# Designing a nanobody against an HNH endonuclease domain protein

The target is an AI2M/AI1M-like HNH endonuclease domain-containing protein from Bacillota, possibly just one domain of it. Its modelled binding site combines a loop bearing tryptophan and cysteines with a largely hydrophobic helix face.

Target sequence: MIHKQKFYLKKPTLGLRLKNNKCEWCGKETNNLKVYQVKKLKDLIDEYAWHVFMKSINRKTLVVCNECFEKINNSNEE

Starting nanobody: QVQLQESGGGLVQAGGSLRLSCAASGSISSFPYMGWYRQAPGKQREFVAISIYFLNPYAGSVKGRFTISRDNAKNTVYLQMNSLEPEDTAVYYCNVLYGGRDYWGQGTQVTVSA

The two are predicted to dock like this:
């Protein structure tokens, strides 16, 4: 069985990240997760912590609990 | 419940350095996210630096001058501030994010004189 072959791709799908049952921002363990998404990392200014974090991990999506999703969206609307 | 106590603020001349500390206490014994925000008079509170997992994101205005570090055994986060400028003058707040909720300290004043 060659299960390590998929592991070496190093790009887990969004579906796999949603199944981790963990908020990628606050670390809360929950199965109630939402996806925060931006269009382009390069268009983000270094004003919000979650944007700098997403740039540092080079991902346009962040899988987060409901509380973090609401915080991020409320802050960005300002 | 989380209680946060900042220390280390004060008055310093431009070009100088300060080190802030924040100790977390309460019913929670470990924190995946600890960080620093600041608020200057008449401005909104802004992100400065966070320690999250093994990464240390910084706001663009402080990158290269400020260093966040952390002692997990003491639930304490530090902010080393070098090459301080008058524009760094603000109340600095310790922040913990746990269970989707933010916890804040009372703040420590940092004043940088020309």
């Amino acid at each position: 069985m060659i299960h390590k072959q998929k592991f070496y791709l190093k790009k887990p799908t969004l579906g796999l990240r949603l199944k981790n049952n963990k908020c990628e921002w606050c670390g809360k363990e929950t199965n109630n997760l939402k996806v925060y998404q931006v269009k382009k990392l390069k268009d983000l200014i270094d004003e919000y912590a979650w944007h700098v974090f997403m740039k540092s991990i080079n991902r346009k999506t962040l899988v987060v609990c409901n509380e973090c999703f609401e915080k991020i969206n409320n802050s960005n609307e300002e | 419940q989380v209680q946060l106590q900042e220390s280390g603020g004060g008055l310093v001349q431009a070009g100088g350095s300060l080190r802030l500390s924040c100790a977390a206490s309460g019913s929670i014994s470990s924190f995946p996210y600890m960080g620093w925000y600041r608020q200057a008079p008449g401005k909104q509170r802004e992100f400065v630096a966070i320690s999250i997992y093994f990464l240390n994101p910084y706001a663009g205005s402080v990158k290269g001058r400020f260093t966040i570090s952390r002692d997990n055994a003491k639930n304490t986060v530090y902010l080393q501030m070098n090459s301080l400028e008058p524009e760094d003058t603000a109340v600095y707040y310790c922040n913990v994010l746990y269970g989707g909720r933010d916890y804040w300290g009372q703040g420590t004043q940092v004043t940088v004189s020309a």

All structures and outcomes here are computed, and none has been checked by experiment. Numbering runs sequentially along each chain, without an antibody scheme. Substitutions are always in the binder, and each variant is built on and compared with the current lead, initially the starting nanobody.

1. What does P32Y/G99N do? It is expected to enhance affinity and becomes the current lead. Binder P32 only grazes target C26, whereas tyrosine lies against target C26 and G27 and hydrogen-bonds to that loop's backbone. N99 makes little contact, so the tyrosine plausibly helps, though neither substitution is tested alone.

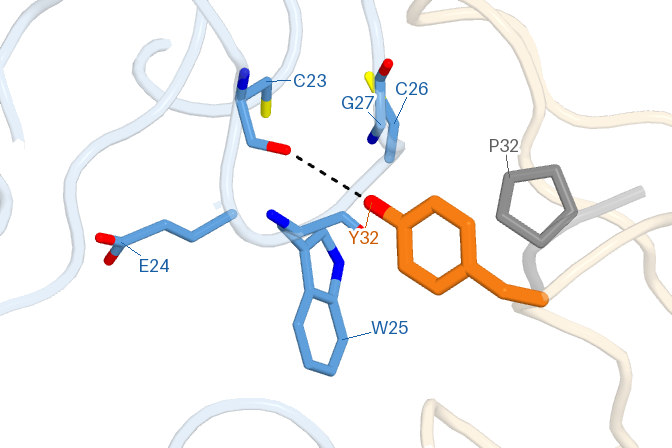
P32Y beside target C23 to G27, with the old side chain gray, the new one orange and target residues blue. Here and below, any dashes link polar atoms that lie close in one sampled model; the discussion ignores those that don't recur across predictions.

2. How does F54G/Y58S/G100S fare? Affinity is expected to rise, and all three substitutions carry forward. Binder S100 settles against target E67, and neighboring N99 gains a backbone hydrogen bond with target C26. Binder positions 54 and 58 shed rings that make little or no contact.

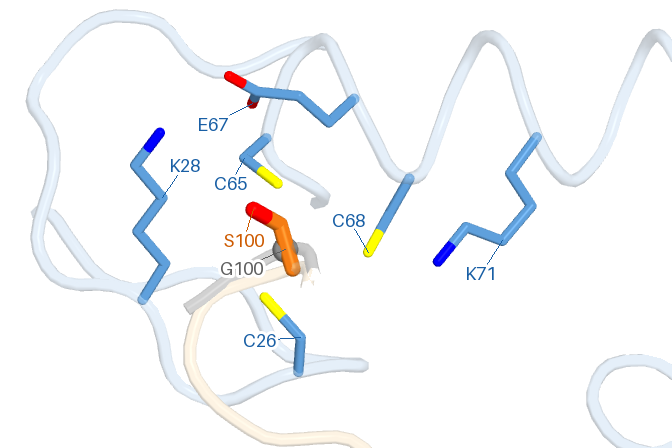
G100S near target C26, K28 and E67.

3. What follows from I50L/L97R/N99R? This variant is expected to reduce affinity sharply and is dropped. Its pose is too uncertain to show new contacts. In the current lead, binder I50 and L97 both touch target W25, a nonpolar setting that may suit arginine poorly.

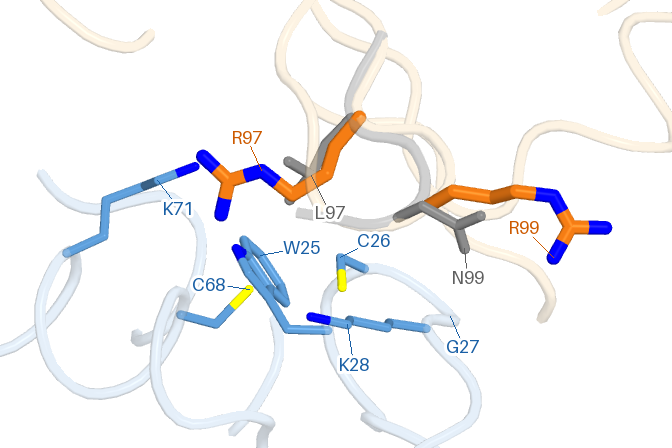
L97R/N99R overlaid on the earlier design's pose, near target W25, C26 and K71.

4. What is the effect of I52M/Y53G? The pair is expected to reduce affinity, so the current lead stands. Methionine keeps isoleucine's contacts with target W25 and F53. Glycine gives up tyrosine's contacts with target E24 and F53, including a hydrogen bond to the E24 backbone, which may explain the loss.

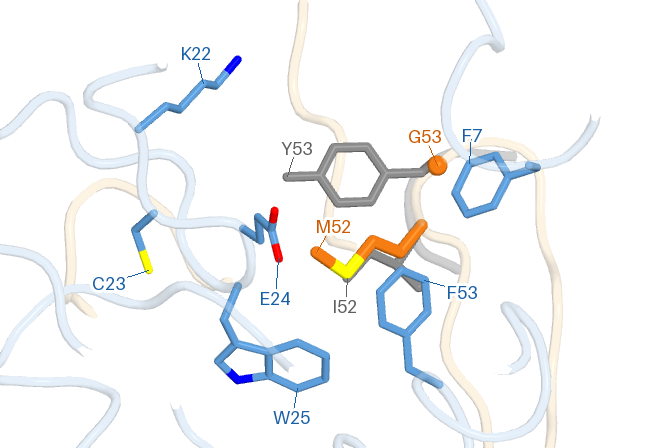
I52M/Y53G beside target E24, W25 and F53.

5. How does L55F/N99G/S100V compare? A large drop in affinity is predicted, and it is set aside. Binder position 55 trades target F53 for F7, S56 and I57, while V100 still meets target E67. Binder G99 loses the backbone bond to target C26, perhaps because glycine loosens the CDR3 loop.

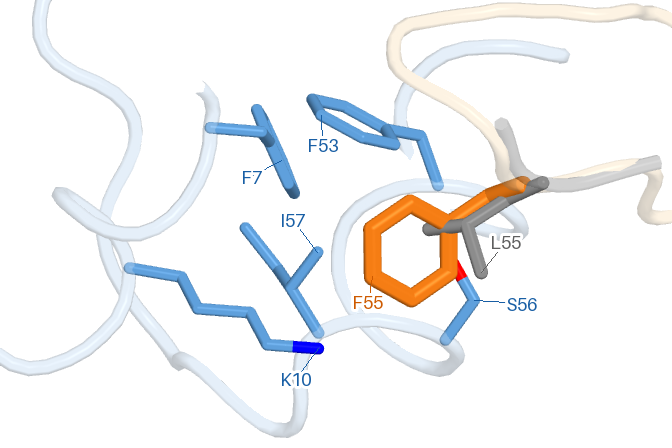
L55F among target F7, F53, S56 and I57.

6. What happens with L55Y/L97V? Affinity is expected to stay about the same, and the current lead remains. Binder position 55 moves from target F53 to S56 and I57, while the shorter valine keeps target C26 but leaves W25. These gains and losses may cancel.

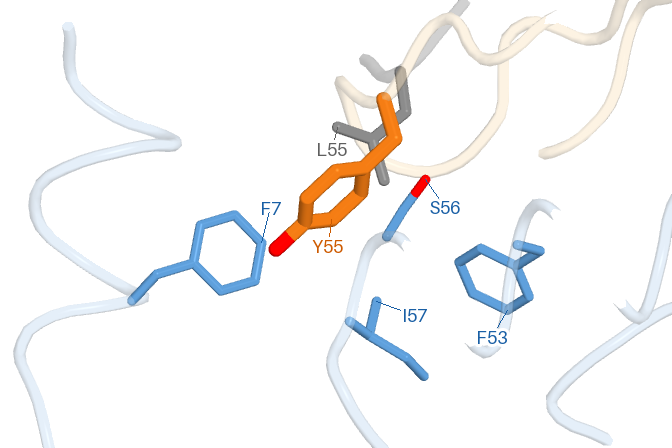
L55Y near target F53, S56 and I57.

7. What does L97P/N99G bring? It is expected to reduce affinity greatly and is discarded. Both positions loosen their hold on target C26: proline touches only target W25, and glycine loses the backbone bond. Proline's restricted backbone may also distort CDR3.

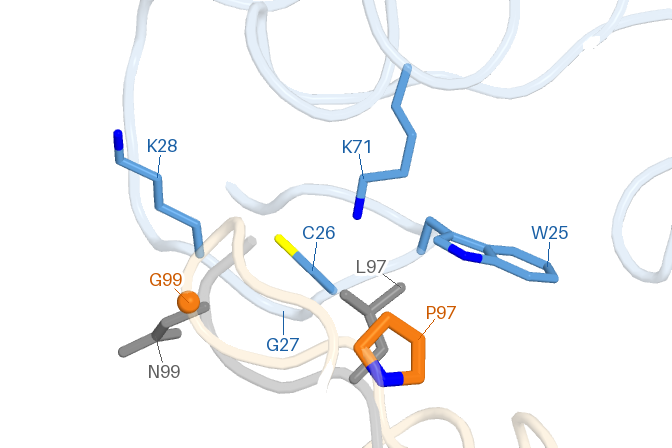
L97P/N99G beside target W25 and C26.

8. And N99G/S100G? Reduced affinity is expected, so neither substitution is kept. Binder G100 gains a backbone hydrogen bond to target K71, but the bond to target C26 and the contact with E67 disappear. Adjacent glycines may make the loop costlier to order on binding.

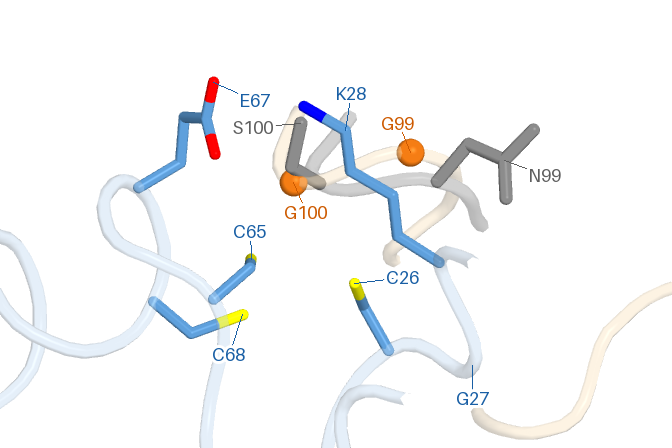
N99G/S100G near target C26, K28 and E67.

9. How does Y33F/L97F/D102Q perform? Predicted affinity falls steeply, and the variant is dropped. Binder D102's salt bridge with target K71 becomes a hydrogen bond from neutral glutamine. Binder F97 exchanges target C26 for K71, and binder I50 loses target W25, suggesting disturbed packing around the tryptophan.

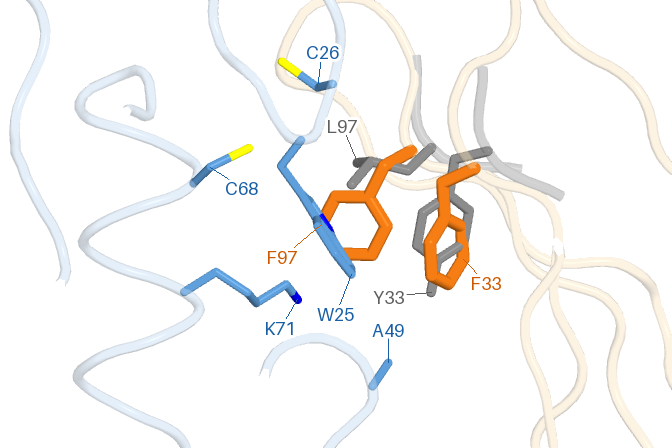
Y33F/L97F near target W25, A49 and K71.

10. What comes of Y33W/S58K/Y98V? The set is expected to reduce affinity and is not kept. Binder W33 adds a hydrogen bond to the target W25 backbone, while K58 and V98 remain peripheral. Elsewhere, binder Y53 and L55 lose their packing against target E24 and F53 respectively, which may outweigh the new bond.

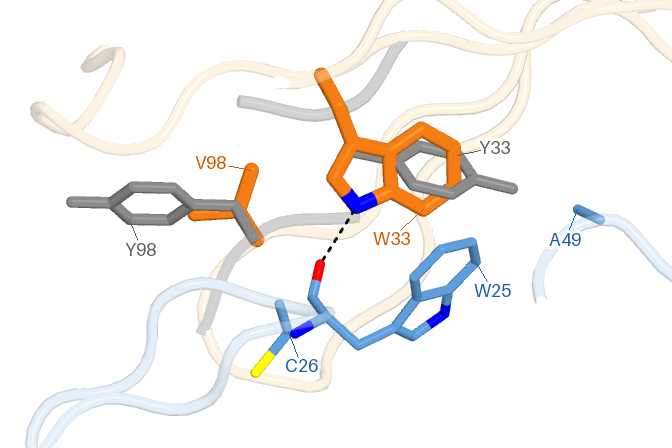
Y33W/Y98V beside target W25, C26 and A49.

11. How does Y33R/L55Y/L97V fare? It is expected to enhance affinity and becomes the current lead. Since L55Y/L97V changes little in variant 6, Y33R makes the difference in this background. Arginine keeps tyrosine's contact with target W25 and adds a hydrogen bond to its backbone, despite the like charge of target K71 nearby. Binder Y32 gains bonds to the target C23 and E24 backbone, while binder Y53 lets go of E24. W33 also bonds to target W25 in variant 10, so the wider rearrangement may matter too.

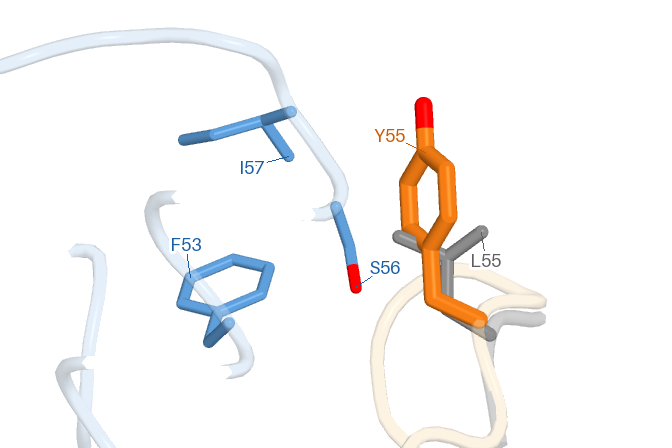
L55Y beside target F53, S56 and I57.

12. What does R33Y/G54F/S100G do? These reversions are expected to reduce affinity markedly, and the current lead stands. Hydrogen bonds to the target backbone vanish at W25 (from binder R33), C23 and E24 (from binder Y32), and K28 (binder S100's partner in the current lead). Binder position 54 has no stable contact either way, so the lost network is the likelier cause.

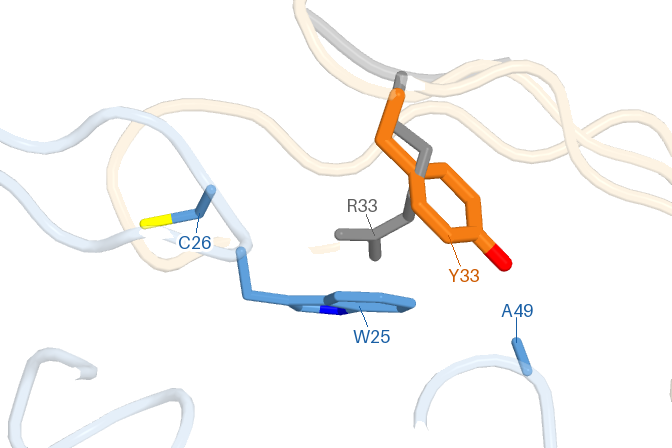
R33Y near target W25, C26 and A49.

13. What is the result of Y32F/I50L/P57V? Lower affinity is predicted, and the variant is set aside. Phenylalanine covers the same target residues but lacks the hydroxyl that can bond to their backbone. Binder L50 also loses target A49, and binder G60 loses its backbone bond with target D46, so the cost may be shared. Binder V57 still touches target V52.

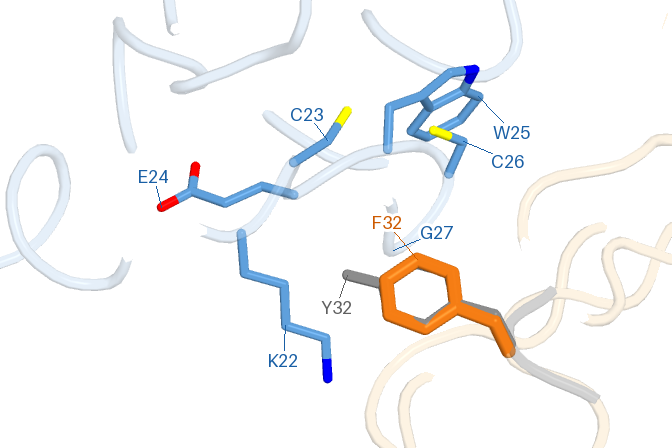
Y32F along target K22 to G27.

14. How does I50D/Y53G/Y55H compare? It is expected to reduce affinity severely and is discarded. Aspartate hardly reaches target W25 and A49, a nonpolar patch that probably disfavors its charge. Glycine loses target F53, while histidine trades target S56 for F53. Binder Y32 and R33 also lose their bonds to the target backbone.

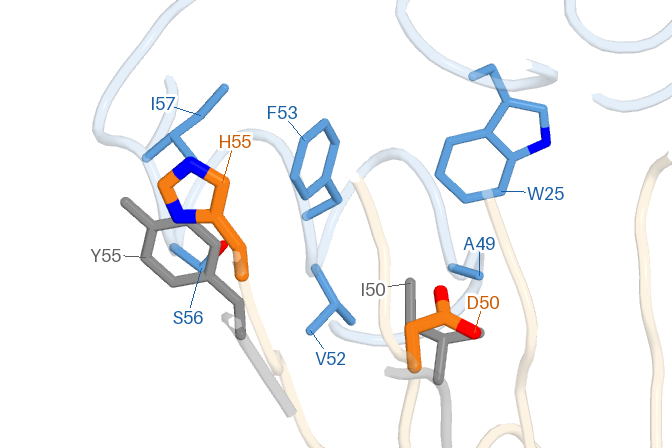
I50D/Y55H among target W25, A49, F53 and I57.

15. What happens with Y55L/V97F/S100G? Much weaker binding is expected, so the current lead remains. Leucine returns from target S56 and I57 to F53, and phenylalanine keeps target C26. Hydrogen bonds from binder S100 to target K28 and from binder Y32 to target C23 are lost, plausibly loosening the grip on the loop.

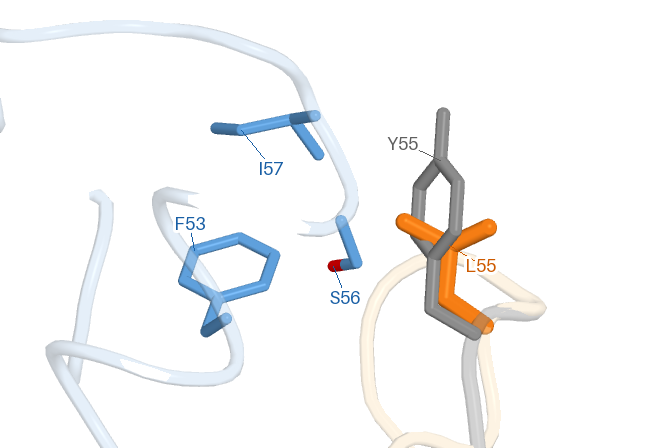
Y55L near target F53, S56 and I57.

16. What does I52L/A59F bring? The pair is expected to reduce affinity greatly and is dropped. Leucine retains target W25 and F53, but binder position 59 goes from grazing target D46 to pressing against target F53 and S56. The pose shifts, perhaps to fit the new ring, and binder F47, Y53 and Y55 each lose a contact.

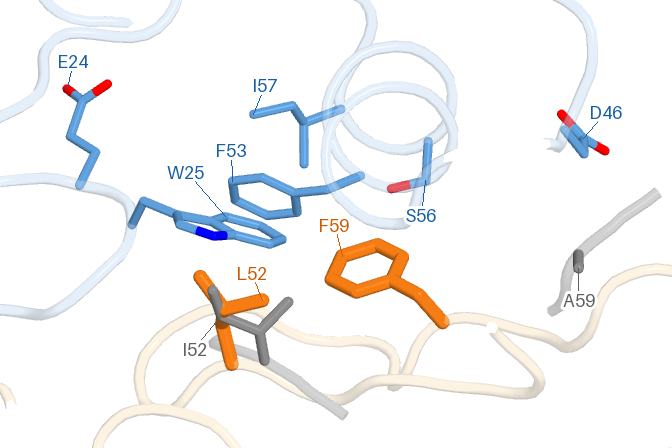
I52L/A59F among target W25, D46, F53 and S56.

17. What follows from Y53F/V97F/D102W? Affinity is expected to fall, and the variant is not kept. Tryptophan reaches target E77 and E78, where aspartate only brushes target K71, and binder F97 keeps target C26. However, binder position 53 disengages, and binder Y32, F47 and I50 each lose an interaction. Contacts at the target's tail apparently cannot offset these central losses.

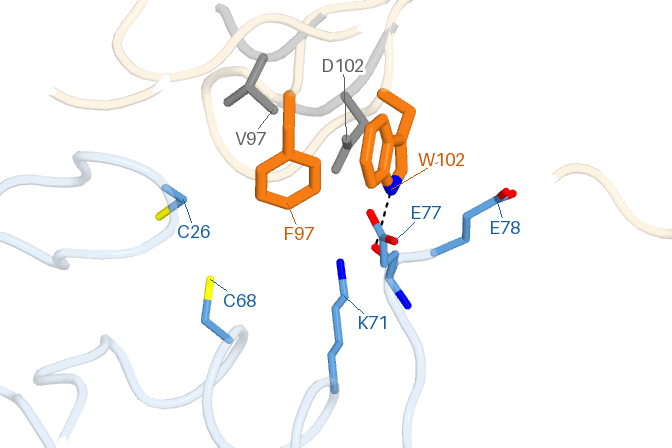
V97F/D102W near target C26, K71, E77 and E78.

The best design is variant 11, which carries P32Y/Y33R/F54G/L55Y/Y58S/L97V/G99N/G100S. Together these are expected to enhance affinity greatly over the start, and the interface is confidently modelled.

Final sequence: QVQLQESGGGLVQAGGSLRLSCAASGSISSFYRMGWYRQAPGKQREFVAISIYGYNPSAGSVKGRFTISRDNAKNTVYLQMNSLEPEDTAVYYCNVVYNSRDYWGQGTQVTVSA

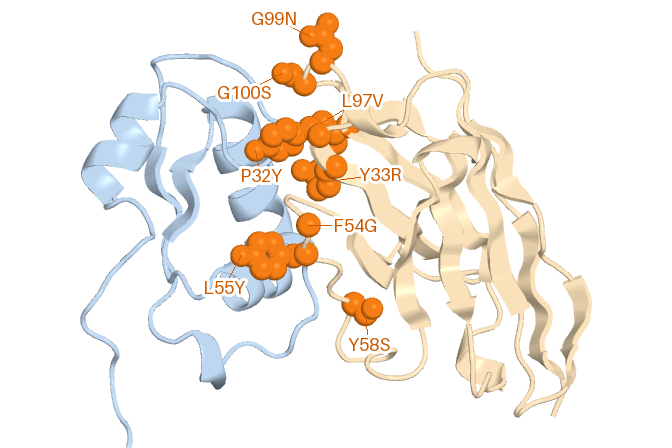
The final complex, with the target pale blue, the binder pale orange and side chains that differ from the start as orange spheres.

The predictions favor a binder that hydrogen-bonds to the backbone of target loop C23 to K28 while enclosing W25. Binder Y32 offers a ring and a hydroxyl, R33 a long donor side chain, and S100 a small polar one. Hydrophobic binder residues F47, I50, I52 and P57, with aromatic Y53, cover target W25, Y48, A49, V52 and F53. Binder Y55 extends the contact to target S56 and I57, and a modest aliphatic residue at binder position 97 suits target C26.

The predictions disfavor glycine at binder positions 53, 99 and 100, charge at 50, bulk at 59, removal of the hydroxyl at 32, and arginine, proline or phenylalanine at 97. Each of these cautions is inferred from variants with several substitutions.